Tuning a minibinder against a DUF4844 protein

We begin with a 78-residue minibinder that lays two helices against a DUF4844 domain-containing protein from Bacteroidota. All the structures and effects we discuss come from computation, and none from experiment.

The target: MTKTIITILTIFTLAACEPKKIETQKNAMNKFEQFKAKEKFVIDTTTLYPGIGNPKLKPILTEKINNVADSFQTISKTQNPTDEDYQKEIEKGLASFDDIYNDLDTEDRERVCFYFEEIMDIVGLKSSEGKLNDFMY

The starting design: MYLYDALPESDRRFIREQLYVFAEDYERALREQNASTPEEKQALFNAFVNRLNRSLRFGYPGATREDALYIIEVVLGL

A model of the two together, with the target as the first chain:
């Protein structure tokens, strides 16, 4: 009993006490610039995305997406970027869509999530911890 | 066991709603691209499957391409 309790506590405290460090990829800065420069919310036959539902939203959506990329880029330049640093920016970035969320159709909500995943891929973040799924629903 | 069968009905319903939207886009792509050869049709179907799998992974990181294929078959008969 005592050995099992000590072992569980030791494992738990190590896992809980230190945020996971994420090593910045060699090409990350170039990938951020390419991502921010590309036109967004256009027809994409490789993913069957039909283009933006409401063209008036395209500038606003593009700005919100590129702000997330800027925030990820800033974090990636810090001395010790962590998974938790990026997760906080995912949460903040998704919340920035709240004012126009009800104007987005299913395909555009999915496309926002697609762009977040591209940004996550630049830094090697593997999971949004369910935040992208929550945005889709 | 496939992911879809392991999920609560509320999750399955949401997945079907997304699937119907994605299926409409797939059917539109077939028409608008004039997909006539088996290769062209297969490429669009693969894009459809991959799109569904990507969407599943937003909530279920372990979802596989086979999970997406299963859902398409049992819900749409494709």
């Amino acid at each position: 009993m005592t050995k099992t309790i000590i072992t569980i506590l030791t494992i738990f405290t190590l896992a809980a006490c230190e945020p996971k460090k994420i090593e910045t990829q060699k090409n990350a800065m170039n990938k951020f610039e390419q991502f921010k420069a590309k036109e967004k919310f256009v027809i994409d036959t490789t993913t069957l995305y039909p283009g933006i539902g409401n063209p008036k939203l395209k500038p606003i959506l593009t700005e919100k997406i590129n702000n997330v990329a800027d925030s990820f880029q800033t974090i990636s330049k810090t001395q010790n970027p962590t998974d938790e640093d990026y997760q906080k920016e995912i949460e903040k970035g998704l919340a920035s869509f709240d004012d126009i969320y009800n104007d987005l159709d299913t395909e555009d909500r999915e496309r926002v999530c697609f762009y977040f995943e591209e940004i996550m891929d630049i830094v090697g973040l593997k999971s949004s911890e369910g935040k992208l799924n929550d945005f889709m629903y | 066991m496939y992911l879809y069968d392991a999920l609560p009905e509320s999750d399955r319903r949401f997945i079907r709603e997304q699937l119907y939207v994605f299926a409409e886009d797939y059917e539109r792509a077939l028409r608008e691209q004039n997909a006539s050869t088996p290769e062209e049709k297969q490429a669009l179907f693969n894009a459809f499957v991959n799109r569904l799998n990507r969407s599943l992974r937003f909530g279920y990181p372990g979802a596989t391409r086979e999970d997406a294929l299963y859902i398409i078959e049992v819900v749409l008969g494709l």

On the binder's first helix, Phe14 and Gln18 meet target Met136, while Val21 and Phe22 lie against target Glu107 and Glu110, respectively. On the second, Arg51 forms a salt bridge with target Glu110, and Arg54 forms one with target Glu117. Phe58 settles among target Cys113, Glu117, Leu132, Asn133 and Met136. Each trial mutates the best binder so far, which we call the incumbent.

1. V21I enlarges a valine that rests on target Thr106 and Glu107. The variant is a far poorer predicted binder, with no reliable placement on the target. Perhaps the extra carbon does not fit here.

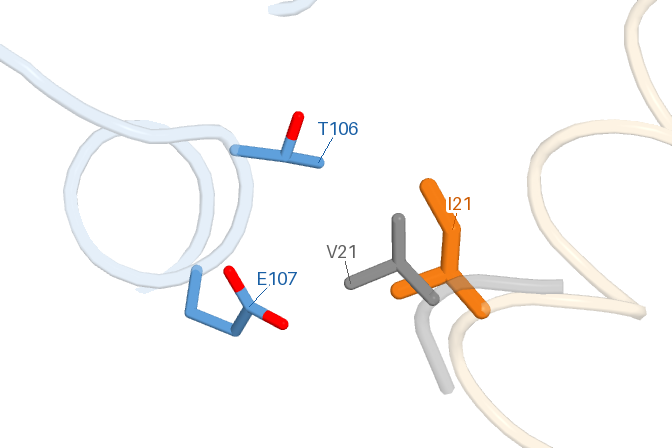
V21I with target Thr106 and Glu107, showing the old side chain in gray, the new one in orange and target residues in blue. In every panel, a dashed line is a polar contact in that particular model; the text follows the consensus of the predictions, so the two can differ.

2. A29K puts a long, charged side chain where alanine grazes target Leu48. The predicted effect is strongly negative, and the binding mode becomes uncertain. Lysine may be badly suited to this hydrophobic neighbor.

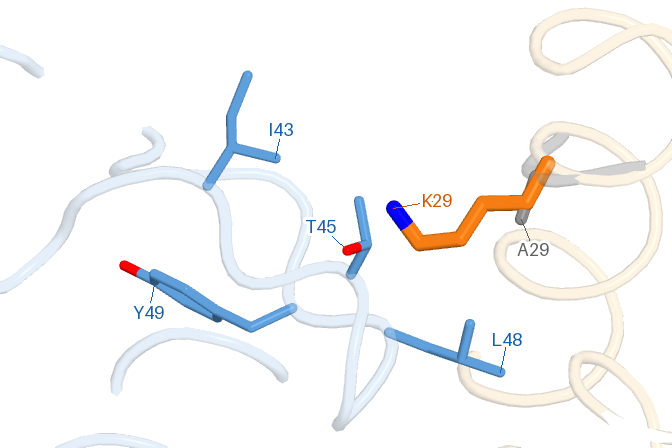
A29K overlaid on the incumbent's pose, with target Ile43, Thr45, Leu48 and Tyr49.

3. L44M changes a second-helix leucine that also brushes target Leu48. It is predicted to be neutral, and the incumbent stays. Methionine makes the same marginal contact.

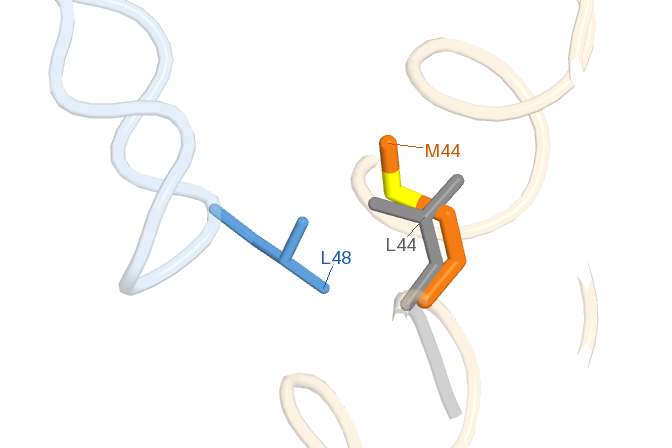
L44M beside target Leu48.

4. F22V removes an aromatic ring lying against target Glu110. This is a better predicted binder and becomes the incumbent. Val22 has no stable target contact, but binder Gln18 and Ser55 now hydrogen-bond to that glutamate. Gln18 also reaches target Tyr137, while Phe14 leaves target Met136. Removing the ring plausibly opens the carboxylate to polar partners.

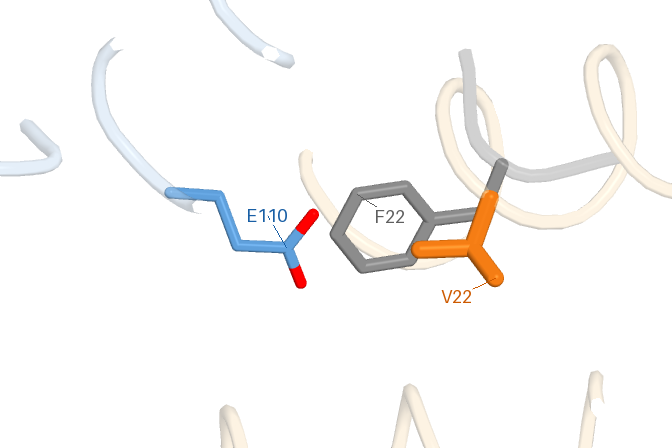
F22V beside target Glu110.

5. F58M replaces the ring that now sits among target Cys113, Phe114, Leu132, Asn133 and Met136. The mutation is predicted to be deleterious. Methionine picks up target Glu117 but loses Leu132 and Asn133, suggesting that a flexible chain fills this site less well than a broad ring.

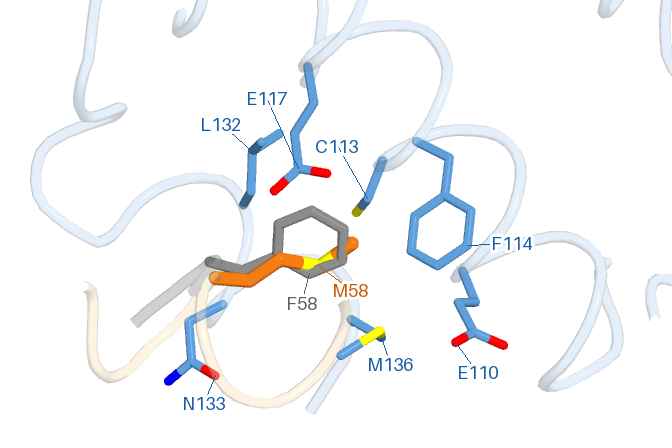
F58M with target residues including Cys113, Phe114, Leu132, Asn133 and Met136.

6. L44V, R54L and S55M come together. Leu44 grazes target Leu48, Arg54 contacts target Phe114 and pairs with target Glu117, and Ser55 hydrogen-bonds to target Glu110. The predicted effect is strongly positive, and we carry all three forward. Val44 remains peripheral, Leu54 keeps target Phe114 without the salt bridge, and Met55 lies across target Glu110 and Phe114. Binder Ala47 and Asn50 gain target Thr46, the latter through a hydrogen bond to its backbone, and Arg51 gains target Thr47. Meanwhile, binder Gln18 loses its hydrogen bond and Val21 its contacts. Better hydrophobic cover for target Phe114 is a likely explanation, though we cannot credit any single mutation.

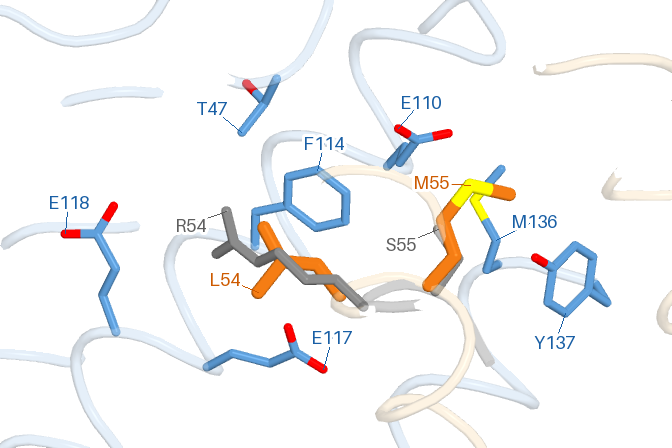
S55M and R54L with target residues including Glu110, Phe114 and Glu117.

7. V21P and N53Q alter two residues that currently make no lasting contact with the target. The pair is predicted to be beneficial and joins the incumbent. Neither new residue engages the target, and binder Arg51 loses its hydrogen bond to the backbone of target Leu48. The contacts do not explain this gain.

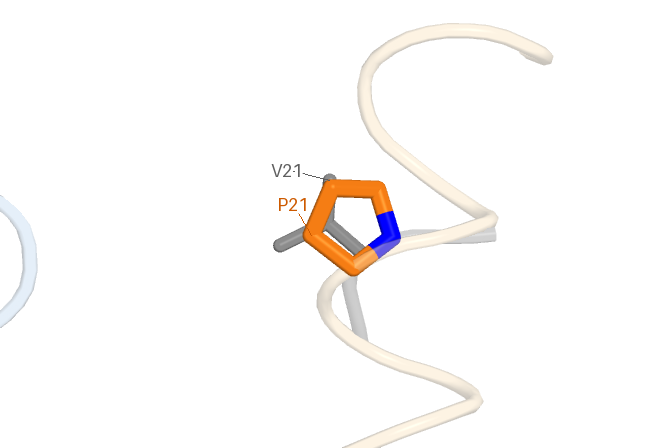
V21P, with no target residue near enough to draw.

8. Next come R57M and P61S. Arg57 lies against target Glu117 and forms a salt bridge with target Asp121, while Pro61, in a loop, touches target Ser127. The result is a poorer predicted binder. Ser61 preserves the loop contact, but Met57 only skims the glutamate and cannot pair with the aspartate. The lost salt bridge is a plausible cause, although contacts also shift at binder Arg51 and Phe58.

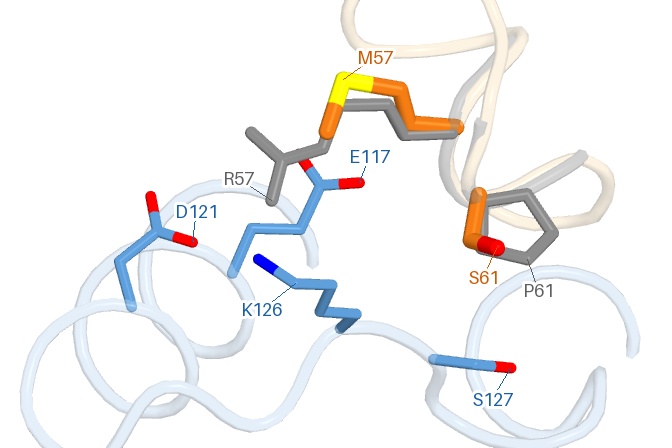
P61S and R57M with target Glu117, Asp121, Lys126 and Ser127.

9. Y26D and R51F replace a tyrosine that brushes target Leu48 and an arginine that contacts target Thr47 and Phe114 while pairing with Glu110. They are predicted to be highly deleterious, and no dependable complex emerges. Removing a positive charge and adding a negative one probably suits this acidic surface poorly.

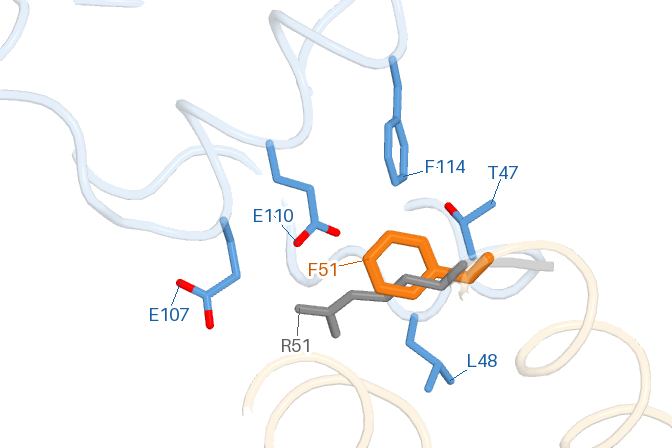
R51F overlaid on the incumbent's pose, with target residues including Thr47, Glu110 and Phe114.

10. F14I and Q18G change two residues touching target Tyr137, while A47Q enlarges an alanine set against target Thr46 and Leu48. We get a much poorer predicted binder, whose position is unresolved. Lost packing, a helix loosened by glycine, or crowding by glutamine could each contribute.

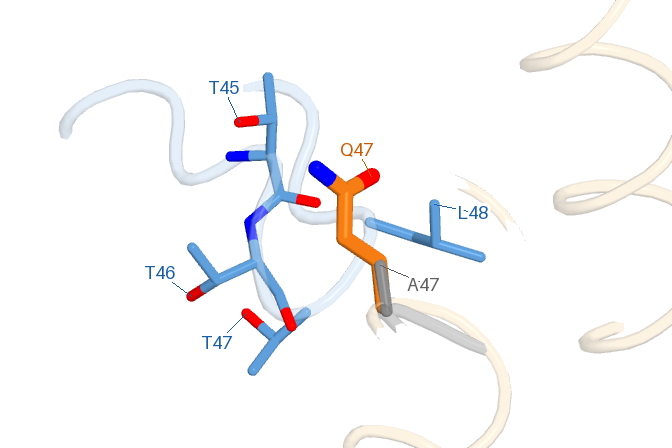
A47Q overlaid on the incumbent's pose, with target Thr45, Thr46, Thr47 and Leu48.

11. N50F, R51L and F58G act on the second helix. Asn50 hydrogen-bonds to the backbone of target Thr46, Arg51 pairs with target Glu110, and Phe58 fills the site around target Cys113 and Met136. The predicted effect is large and negative, with no convincing docked arrangement. Giving up these interactions together is presumably too costly.

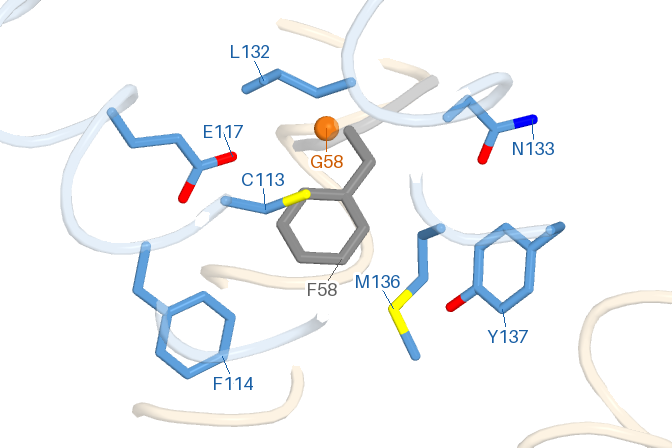
F58G overlaid on the incumbent's pose, with target residues including Cys113, Phe114, Leu132 and Met136.

12. M55K changes the methionine on target Glu110 and Phe114, and F58M again replaces the ring beside target Cys113 and Met136. Predicted binding is about unchanged, so the incumbent stays. Lys55 retains the packing and adds a salt bridge to target Glu110 and a hydrogen bond to target Tyr137. Met58 covers less of its site but makes a backbone hydrogen bond with target Glu117, and binder Gln18 and Arg51 gain hydrogen bonds too. Since F58M alone is unfavorable in trial 5, the polar gains may offset the missing ring.

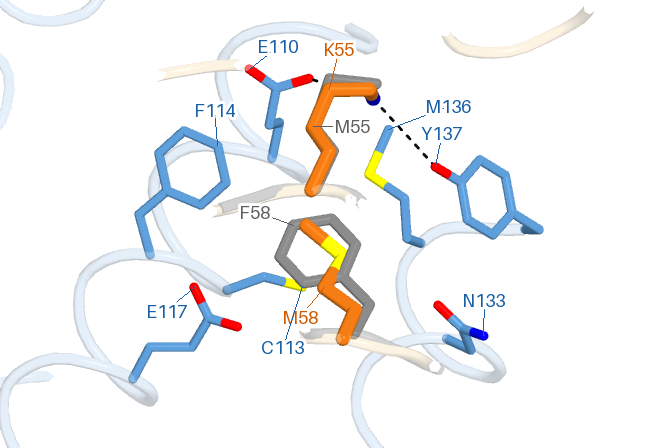
F58M and M55K with target residues including Glu110, Phe114, Glu117 and Tyr137.

13. A29V returns to the alanine at the edge of target Leu48. The predicted effect is neutral, and we keep alanine. Valine makes fuller contact with the leucine, so a small hydrophobic group seems to be tolerated without adding much.

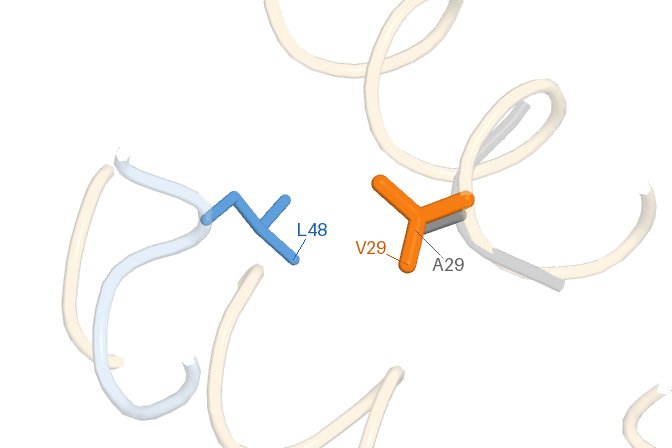
A29V beside target Leu48.

14. Now we have F48Y, M55F and R57M. Binder Phe48 lightly touches target Leu48, Met55 covers target Glu110 and Phe114, and Arg57 pairs with target Asp121. The combination is predicted to be strongly deleterious, leaving no trustworthy pose. Added bulk may compound the loss of the salt bridge.

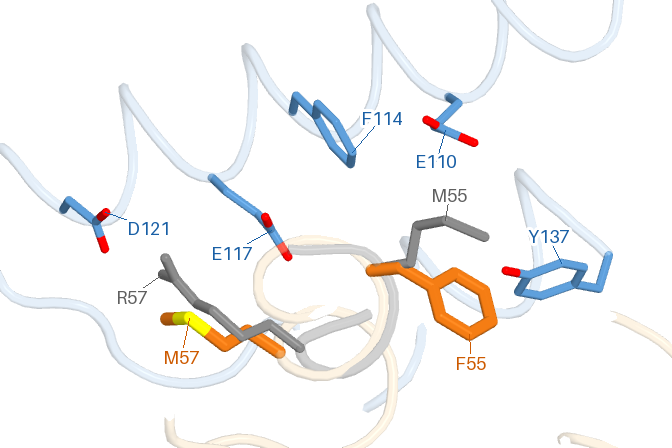
M55F and R57M overlaid on the incumbent's pose, with target residues including Glu110, Phe114 and Asp121.

15. Q18M swaps the glutamine against target Tyr137 for a nonpolar chain of similar length. It is predicted to be neutral and is not kept. Met18 holds that contact, while binder Phe14 gains target Asn133 and Phe58 loses target Tyr137. The amide appears dispensable at this stage.

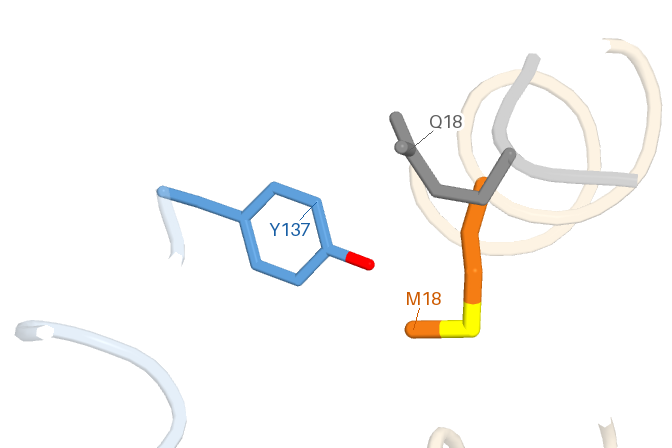
Q18M beside target Tyr137.

16. R51Y and R57G replace the arginines paired with target Glu110 and Asp121. This is a far poorer predicted binder, and it cannot be placed with confidence. Losing both salt bridges is the likely reason, though glycine may also weaken the helix.

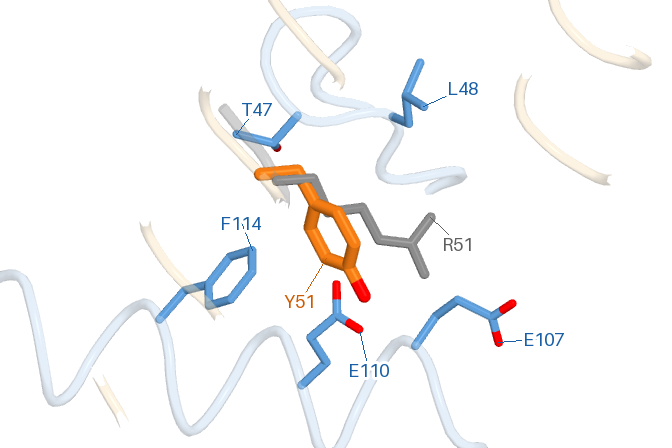
R51Y overlaid on the incumbent's pose, with target residues including Glu107, Glu110 and Phe114.

17. Q18E, A29S and L54A change residues that respectively contact target Tyr137, graze target Leu48 and cover target Phe114. The predicted effect is sharply negative, and no clear binding mode remains. Extra negative charge and reduced hydrophobic cover are both reasonable suspects.

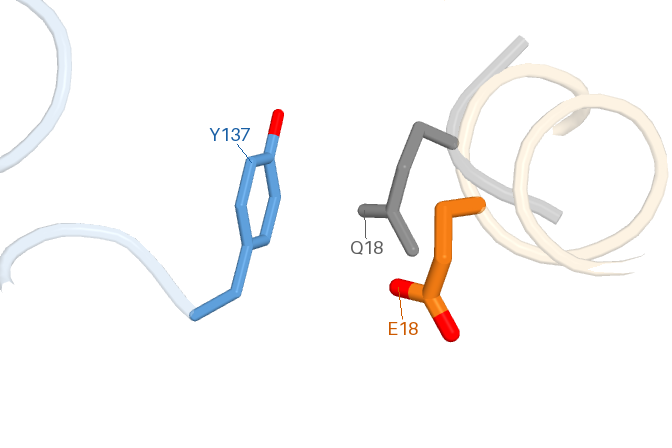
Q18E overlaid on the incumbent's pose, with target Tyr137.

The best design overall is the incumbent from trial 7. It carries V21P, F22V, L44V, N53Q, R54L and S55M, and is a far better predicted binder than the start, with a confidently modelled interface.

Its sequence: MYLYDALPESDRRFIREQLYPVAEDYERALREQNASTPEEKQAVFNAFVNRLQLMLRFGYPGATREDALYIIEVVLGL

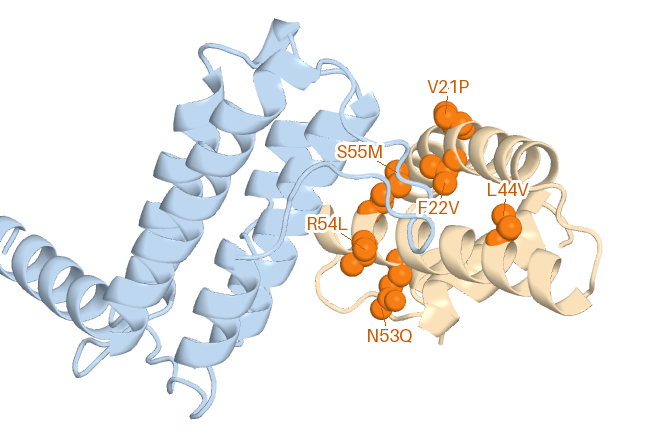
The final complex, with the target in pale blue, the binder in pale orange and side chains that differ from the start as orange spheres.

So what does this target want? The predictions favor a second helix with a hydrophobic center and positive charges beside it. An aromatic ring at binder position 58 fills the site around target Cys113, Leu132 and Met136, while leucine at 54 and methionine at 55 cover target Phe114. Arginines at binder positions 51 and 57 pair with target Glu110 and Asp121. Of these preferences, only the ring at 58 is tested by a single mutation, and lysine may also serve at 55.

Toward the edges, the predictions favor a smaller residue than phenylalanine at binder position 22. They are also consistent with keeping small Ala47 and hydrogen-bonding Asn50 against the target's Thr46 loop, and Phe14 and glutamine or methionine at 18 against target Tyr137. They argue against isoleucine at binder position 21 and lysine at 29, at least in the starting design, and against combinations that remove the paired arginines, add acidic residues or strip side chains from the hydrophobic center.